Mutating a nanobody against a mycobacterial HxlR-type protein

The target was an HxlR-type helix-turn-helix domain-containing protein from Mycobacteriaceae, and the sequence used may represent only one domain of it.

Target sequence: MFVAGRHVRSRPVRDVCALQAVLAIISNKWVPAVFEHLSGATELSYGDLYRRINGASRKMLSATLRNLVRDGLVQRSPRTGPPPQRVYYRLTNLGRSLVDSLDGLHAWADSHVHVIEAARQPRAD

Starting nanobody (VHH), 125 residues: QVQLVESGGGVVQPGRSLRLSCAASGSLGSFLAIGWYRQAPGKQRELVASIEVEDDITNYADSVKGRFTISRDNSKNTMYLQMNSLKPEDTAVYYCYAEKEIDDDDDDPDIYVYWGQGTQVTVSS

This is the structural model for those sequences.
């Protein structure tokens, strides 16, 4: 309950190691692109992702996908049935929830990055 | 063009062992990944074990860890699945599989999956 006319809410100090682990995942420059394209589709083949992600080499995309699969954020599914068969990728439920959580950060960045950039300019004003 | 031929399946009692073999028509070193999937009646095909060829990283389904071992002999272009302490729930058709990157101007470049014909493993008393 707030008393004394000035609200001070005490928050527990959190262990930032978990946040830092997640930030490390998304700091890979190809991860946001993979998330963007998988968010817009039910699933995509490796080739679909490669063609949509401009500038990534095949080796870089493969490594990025491998790490996302290892972390449980993306699921890979080798397709069965008549040839030709391909490997498909989709966001897991965990991956979807992370992407949804990042939407808020994305919106904040869009609204405020110019303020941060202005503060970095060592000029009058 | 890639052929995979399984052998070694059969009917065994619980607690016994089987060793599956998969002979490939080409060099195992040319694949991105090789391994084994299985499909029980009424269930989806699921990963059992795999080798990521470049880094020689093995992966196992939780249900088989400690009981099954995947291995390969590059000189014979053959991979193996040693299945120990078999249980009735291991009953399934076992498929070897391989993944290869194809960059052919006449086809859509992608990662393609190749499957063997399957070999039945039945564990029953």

The site spanned helices, strands and neighboring loops, and it was rich in arginine. The target's helices contributed Y46, Y50, R51, R58, R66 and R70, while its strands contributed R76, P78, Q85, R86 and V87, among others. Residues are numbered sequentially along each chain, without an antibody numbering scheme.

All structures and effects on binding described here were predicted by computer, and none was measured at the bench. Each trial mutated the nanobody and compared the result with the parent sequence, meaning the best design up to that point.

Trial 1, D103Q/I111V, was inferior by the score. In the parent sequence, these CDR3 residues had different jobs: D103 formed a salt bridge with target R58, while I111 lay against target Y46 and shared a backbone hydrogen bond with target V87. The variant could not be placed reliably on the target, so neither mutation could be singled out, and both were dropped.

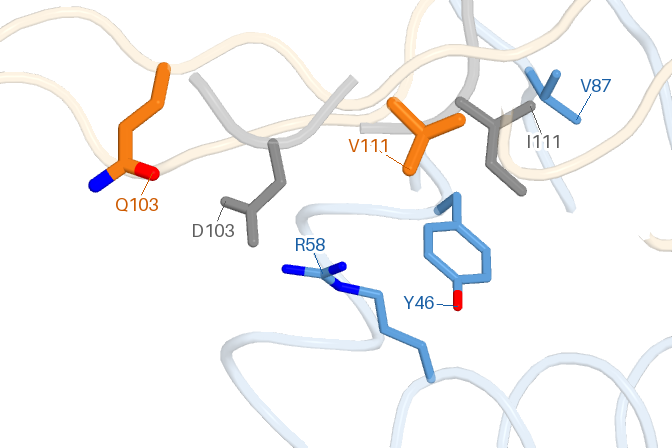
D103Q/I111V near target Y46, R58 and V87, with old side chains in gray, new ones in orange and target residues in blue. Throughout, dashed lines are the polar contacts of just the one model drawn; the text follows the consensus of the predictions, so the two can differ.

In trial 2, A33N raised predicted affinity. The CDR1 alanine had made no consistent contact, whereas the longer, polar asparagine just reached target R76. Nanobody Y97 also took up packing against target P78 as nanobody W115 gave it up. So light a touch did not fully explain the gain. A33N entered the parent sequence.

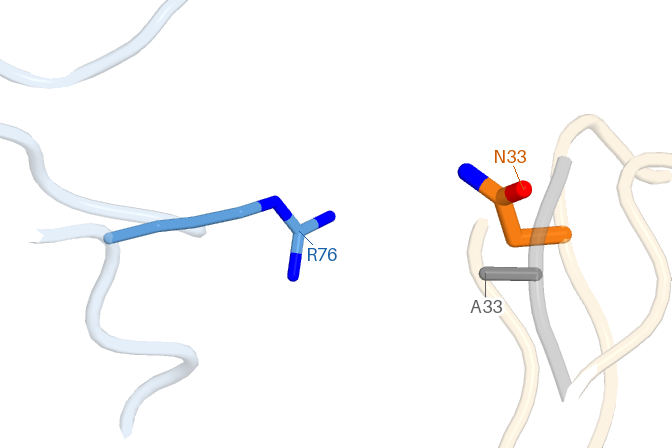
A33N beside target R76.

Predicted affinity fell in trial 3, with E52D in CDR2. Aspartate kept the glutamate's salt bridge to target R66, but nanobody Y97 left target P78, and the backbone of nanobody P109 lost its hydrogen bond to target R51. The shorter side chain may have held its partner only at the cost of a small shift elsewhere. The mutation was set aside.

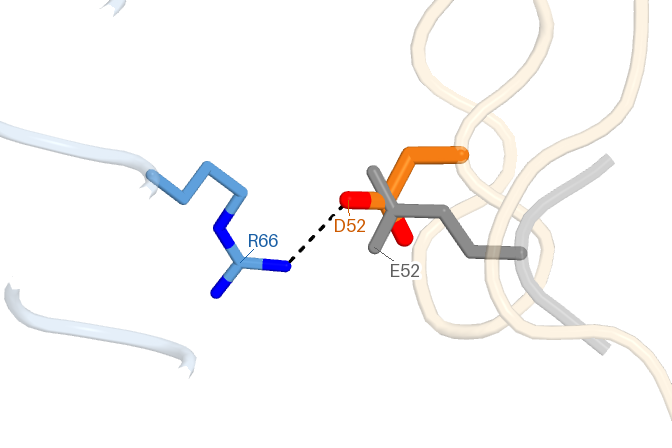
E52D beside target R66.

Trial 4 introduced Y97R/D103L and left the score about level. In CDR3, Y97 had rested on target P78, and its replacement brought a positive charge close to target R76. L103 still lay against target R58 but could not form a salt bridge. New contacts, including a hydrogen bond from nanobody W115 to target Q85, may have offset these costs. The parent sequence stayed as it was.

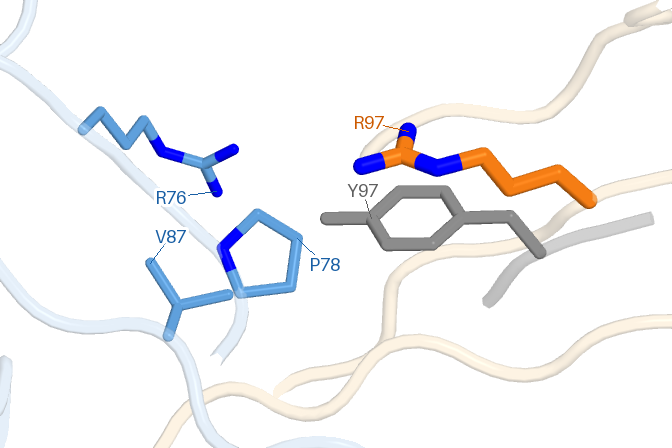
Y97R with target R76, P78 and V87.

With I111Y/Y112V, trial 5 gave lower predicted affinity and was not kept. Tyrosine at 111 preserved the packing on target Y46 and V87 and added a hydrogen bond to target S62. Next door, however, Y112 had covered target P84 and R86 and hydrogen-bonded to the arginine, while valine only grazed target Q85 and R86. Losing that broad aromatic surface was a plausible cost, though it was not tested alone.

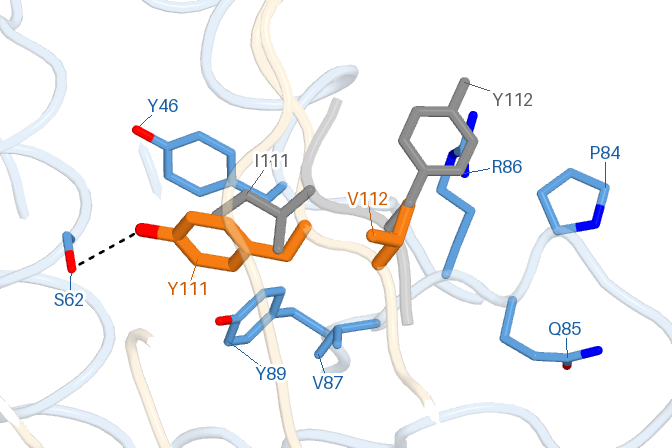
I111Y/Y112V among target Y46, S62, P84, R86 and V87.

E52Y/V113H, in trial 6, made no real difference to the score. Tyrosine at 52 replaced the salt bridge to target R66 with packing, and nanobody D55 took over the charge pairing. In CDR3, histidine at 113 kept the backbone hydrogen bond to target Q85 and added a hydrogen bond to the backbone of target R79, but lost valine's packing on target P78 and R86. Gains and losses seemed to balance, and neither mutation was retained.

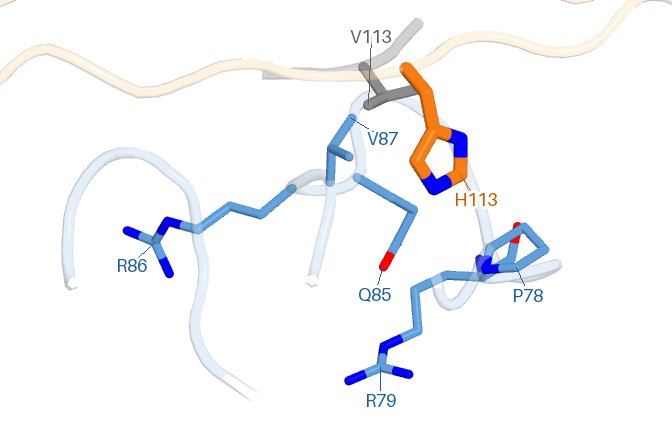
V113H along target P78, R79, Q85, R86 and V87.

Trial 7, E101L/V113A, was far superior by the score. In CDR3, position 101 exchanged a salt bridge with target R58 for hydrophobic packing on target Y46. Alanine at 113 gave up valine's packing along the target strands but kept the backbone bond to target Q85. Meanwhile CDR2 gained salt bridges, from E52 to target R70 and from E54 and D55 to target R66. The pair may have let the whole nanobody settle more favorably, although their separate shares were unknown. Both joined the parent sequence.

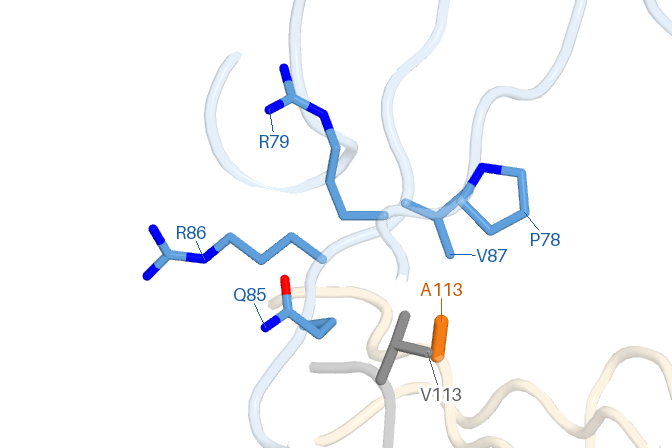
V113A along target P78, R79, Q85, R86 and V87.

In trial 8, I111L lowered predicted affinity sharply and was discarded. Like isoleucine, leucine lay against target Y46 and V87 and kept the backbone bond to V87. The losses were distant: nanobody E54, D55 and D108 lost salt bridges to target R66, R70 and R51, respectively. Since these isomers differ in where the side chain branches, the exact shape at 111 may have helped position the rest of the interface.

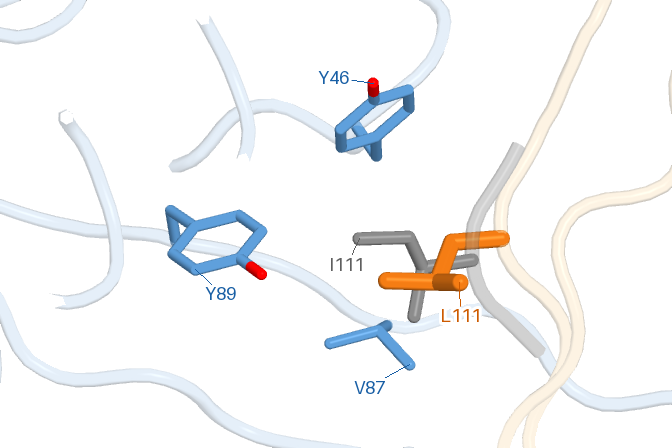
I111L beside target Y46, V87 and Y89.

Trial 9 tested E54Q/D110L, which was far inferior by the score and was not adopted. Neutral Q54 no longer engaged target R66. In CDR3, D110 had hydrogen-bonded to target S45 and the backbone of target Y46 and G47, while forming a salt bridge with target R86. Leucine could make none of these bonds and only brushed the site. Both mutations removed an acid from an arginine partner, a likely reason for the drop.

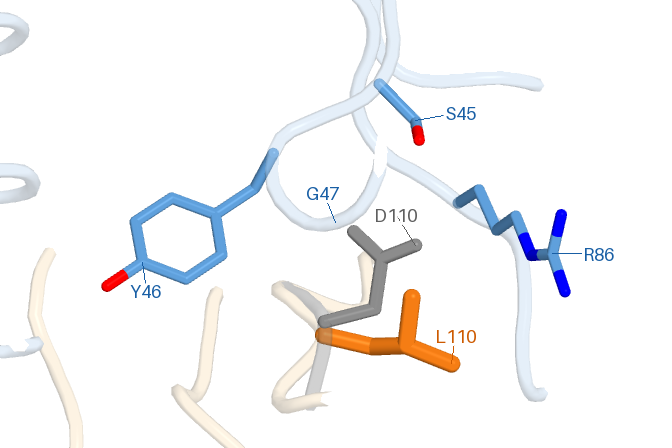
D110L with target S45, Y46, G47 and R86.

Predicted affinity was lower for D108T/Y112R in trial 10. Threonine at 108 in CDR3 nestled against target G47, Y50 and R51 but gave up the salt bridge to R51. Arginine at 112 still touched target P84, yet placed its charge near target R86, where tyrosine had packed. Making the loop more positive probably suited this basic surface poorly, and the parent sequence was unchanged.

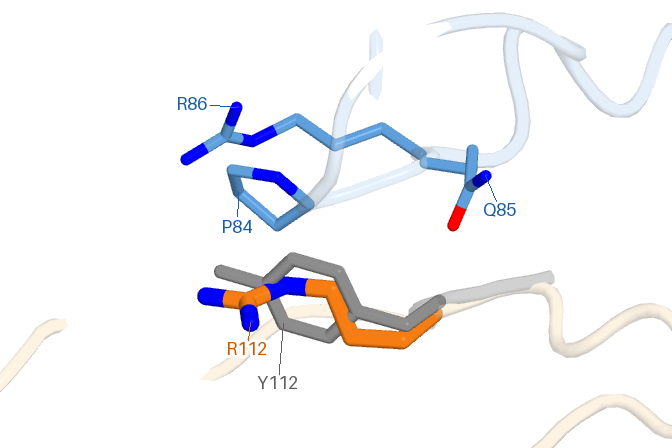
Y112R with target P84, Q85 and R86.

I111F, the mutation in trial 11, gave much lower predicted affinity and was rejected. Phenylalanine kept isoleucine's contacts with target Y46 and V87, but nanobody E54 and D55 lost their salt bridges to target R66 and R70. The resemblance to I111L suggested that hydrophobicity alone was not enough at this position.

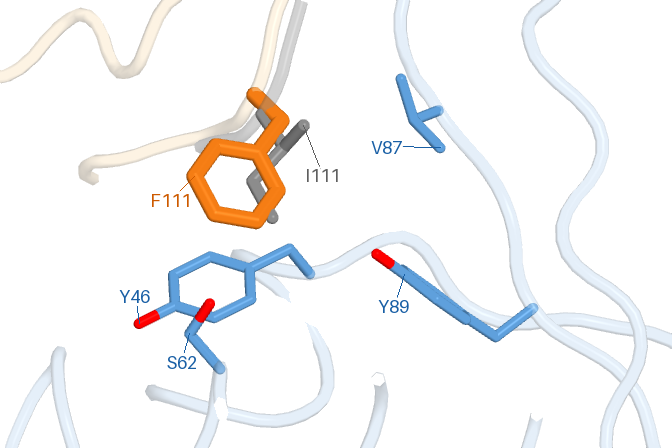
I111F among target Y46, S62, V87 and Y89.

Trial 12 combined Y97K/A113N and was inferior by the score. Y97 had hydrogen-bonded to target R76 and rested on target P78, whereas lysine found no stable partner. N113 simply kept the backbone bond to target Q85. The framework also lost packing, at R45 against target T80 and at W115 against target P78, suggesting a looser fit along the strands. Neither mutation was carried forward.

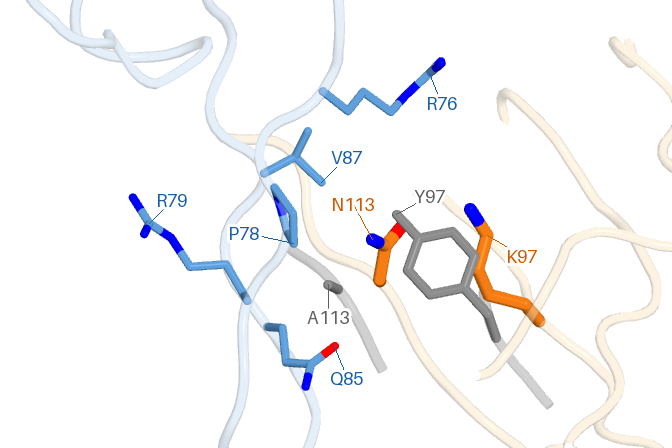
Y97K/A113N near target R76, P78, R79, Q85 and V87.

In trial 13, D55P/I111V reduced predicted affinity and was dropped. D55 had formed salt bridges with target R66 and R70, but proline made no lasting contact, and neighboring E54 also lost its bridge to target R66. Valine at 111 retained isoleucine's contacts. Disruption of the acidic CDR2 loop was the visible cost, though the smaller valine may also have contributed.

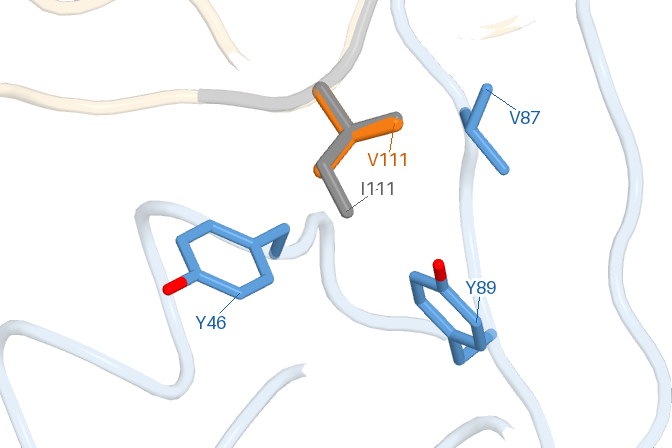
I111V beside target Y46, V87 and Y89.

Trial 14, E52D/I57F, was superior by the score. E52 had lain against target R66 and paired with target R70. D52 packed against both and formed salt bridges with target R70 and R76. Also in CDR2, phenylalanine packed on target R70, which isoleucine had only skimmed, and aromatic rings often pair well with arginine. E52D alone had lowered predicted affinity in an earlier parent sequence, so the gain could have come from F57 or from the changed surroundings. Both mutations were kept.

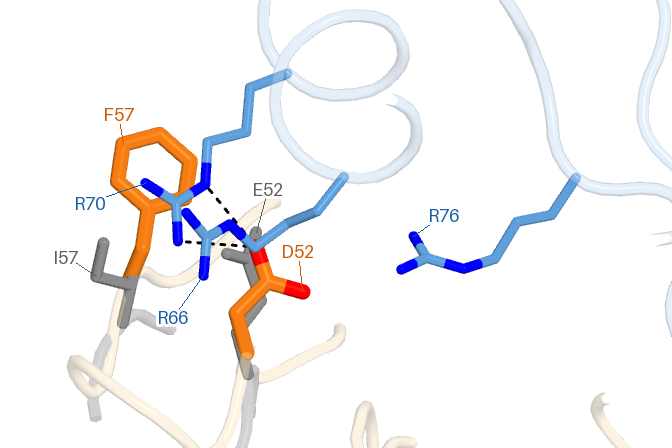
E52D/I57F with target R66, R70 and R76.

With L32D/F57I in trial 15, predicted affinity was lower. L32 in CDR1 had lightly touched target S62, and aspartate found no partner. Restoring isoleucine at 57 removed the packing on target R70, and nanobody D52 lost its salt bridge to that arginine. This fitted a supporting role for F57, but L32D prevented a clean test. The parent sequence was retained.

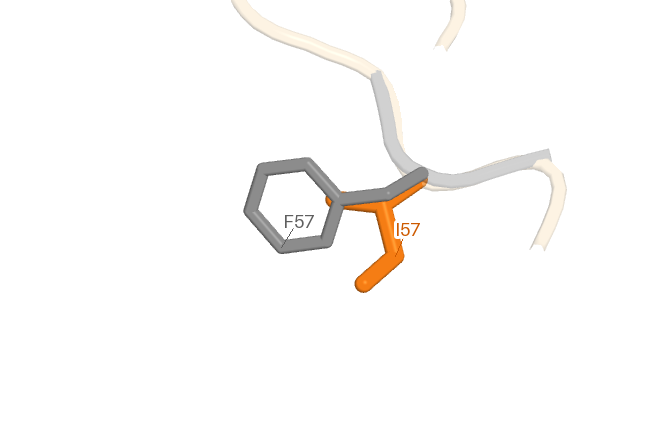
F57I, with the old binder laid onto the new pose and no target residue near enough to draw.

Trial 16, E99V/Y112V, was far inferior by the score and was not kept. In CDR3, E99 had formed a salt bridge with target R76 and packed on target V87, while Y112 had covered target P84 and R86. Valines offered neither the charge nor the ring, but with no dependable model of the complex, the cause remained uncertain.

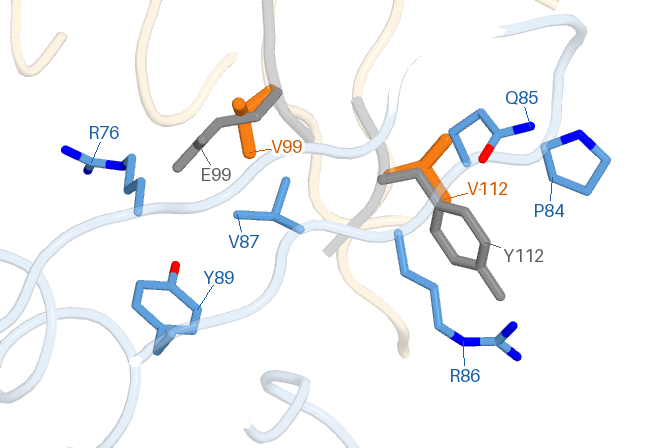
E99V/Y112V laid onto the earlier design's pose, near target R76, P84, R86 and V87.

The best design overall came from trial 14 and carried A33N/E52D/I57F/E101L/V113A. It was far superior to the starting nanobody by the score, and its interface was modelled with confidence.

Final sequence: QVQLVESGGGVVQPGRSLRLSCAASGSLGSFLNIGWYRQAPGKQRELVASIDVEDDFTNYADSVKGRFTISRDNSKNTMYLQMNSLKPEDTAVYYCYAEKLIDDDDDDPDIYAYWGQGTQVTVSS

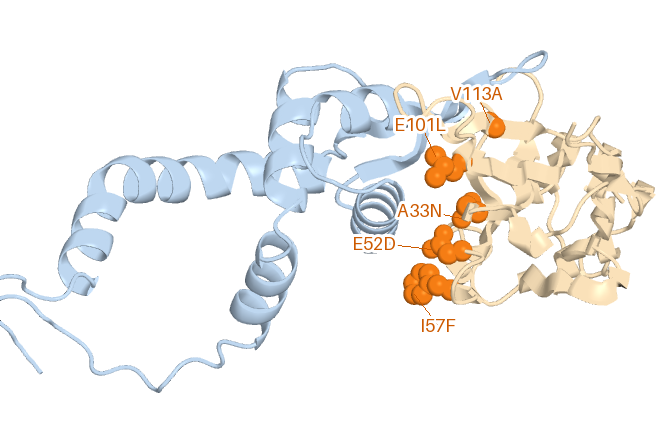
The final complex, with the target in pale blue, the nanobody in pale orange and side chains that differ from the start as orange spheres.

For this target, the predictions favored acidic side chains facing the arginines. Nanobody D52, E54 and D55 served target R66, R70 and R76, while nanobody E99, D103, D108 and D110 met target R76, R58, R51 and R86, respectively. They also favored a closely fitted CDR3, with isoleucine at 111 against target Y46 and V87, tyrosine at 112 over target P84 and R86, and backbone bonds from positions 111 and 113 to the target strand. Leucine at 101 paired with alanine at 113 was favored, as was phenylalanine at 57 paired with aspartate at 52. Asparagine at 33 helped on its own, and nanobody Y37, Y97 and W115 covered target P78.

The clearest thing to avoid was replacing I111, even with a similar hydrophobic residue. Positive charges near the arginines never brought a predicted gain, and variants that removed acids usually fared worse, though most of that evidence came from paired mutations. E101L, part of the largest predicted gain, showed that not every salt bridge had to stay.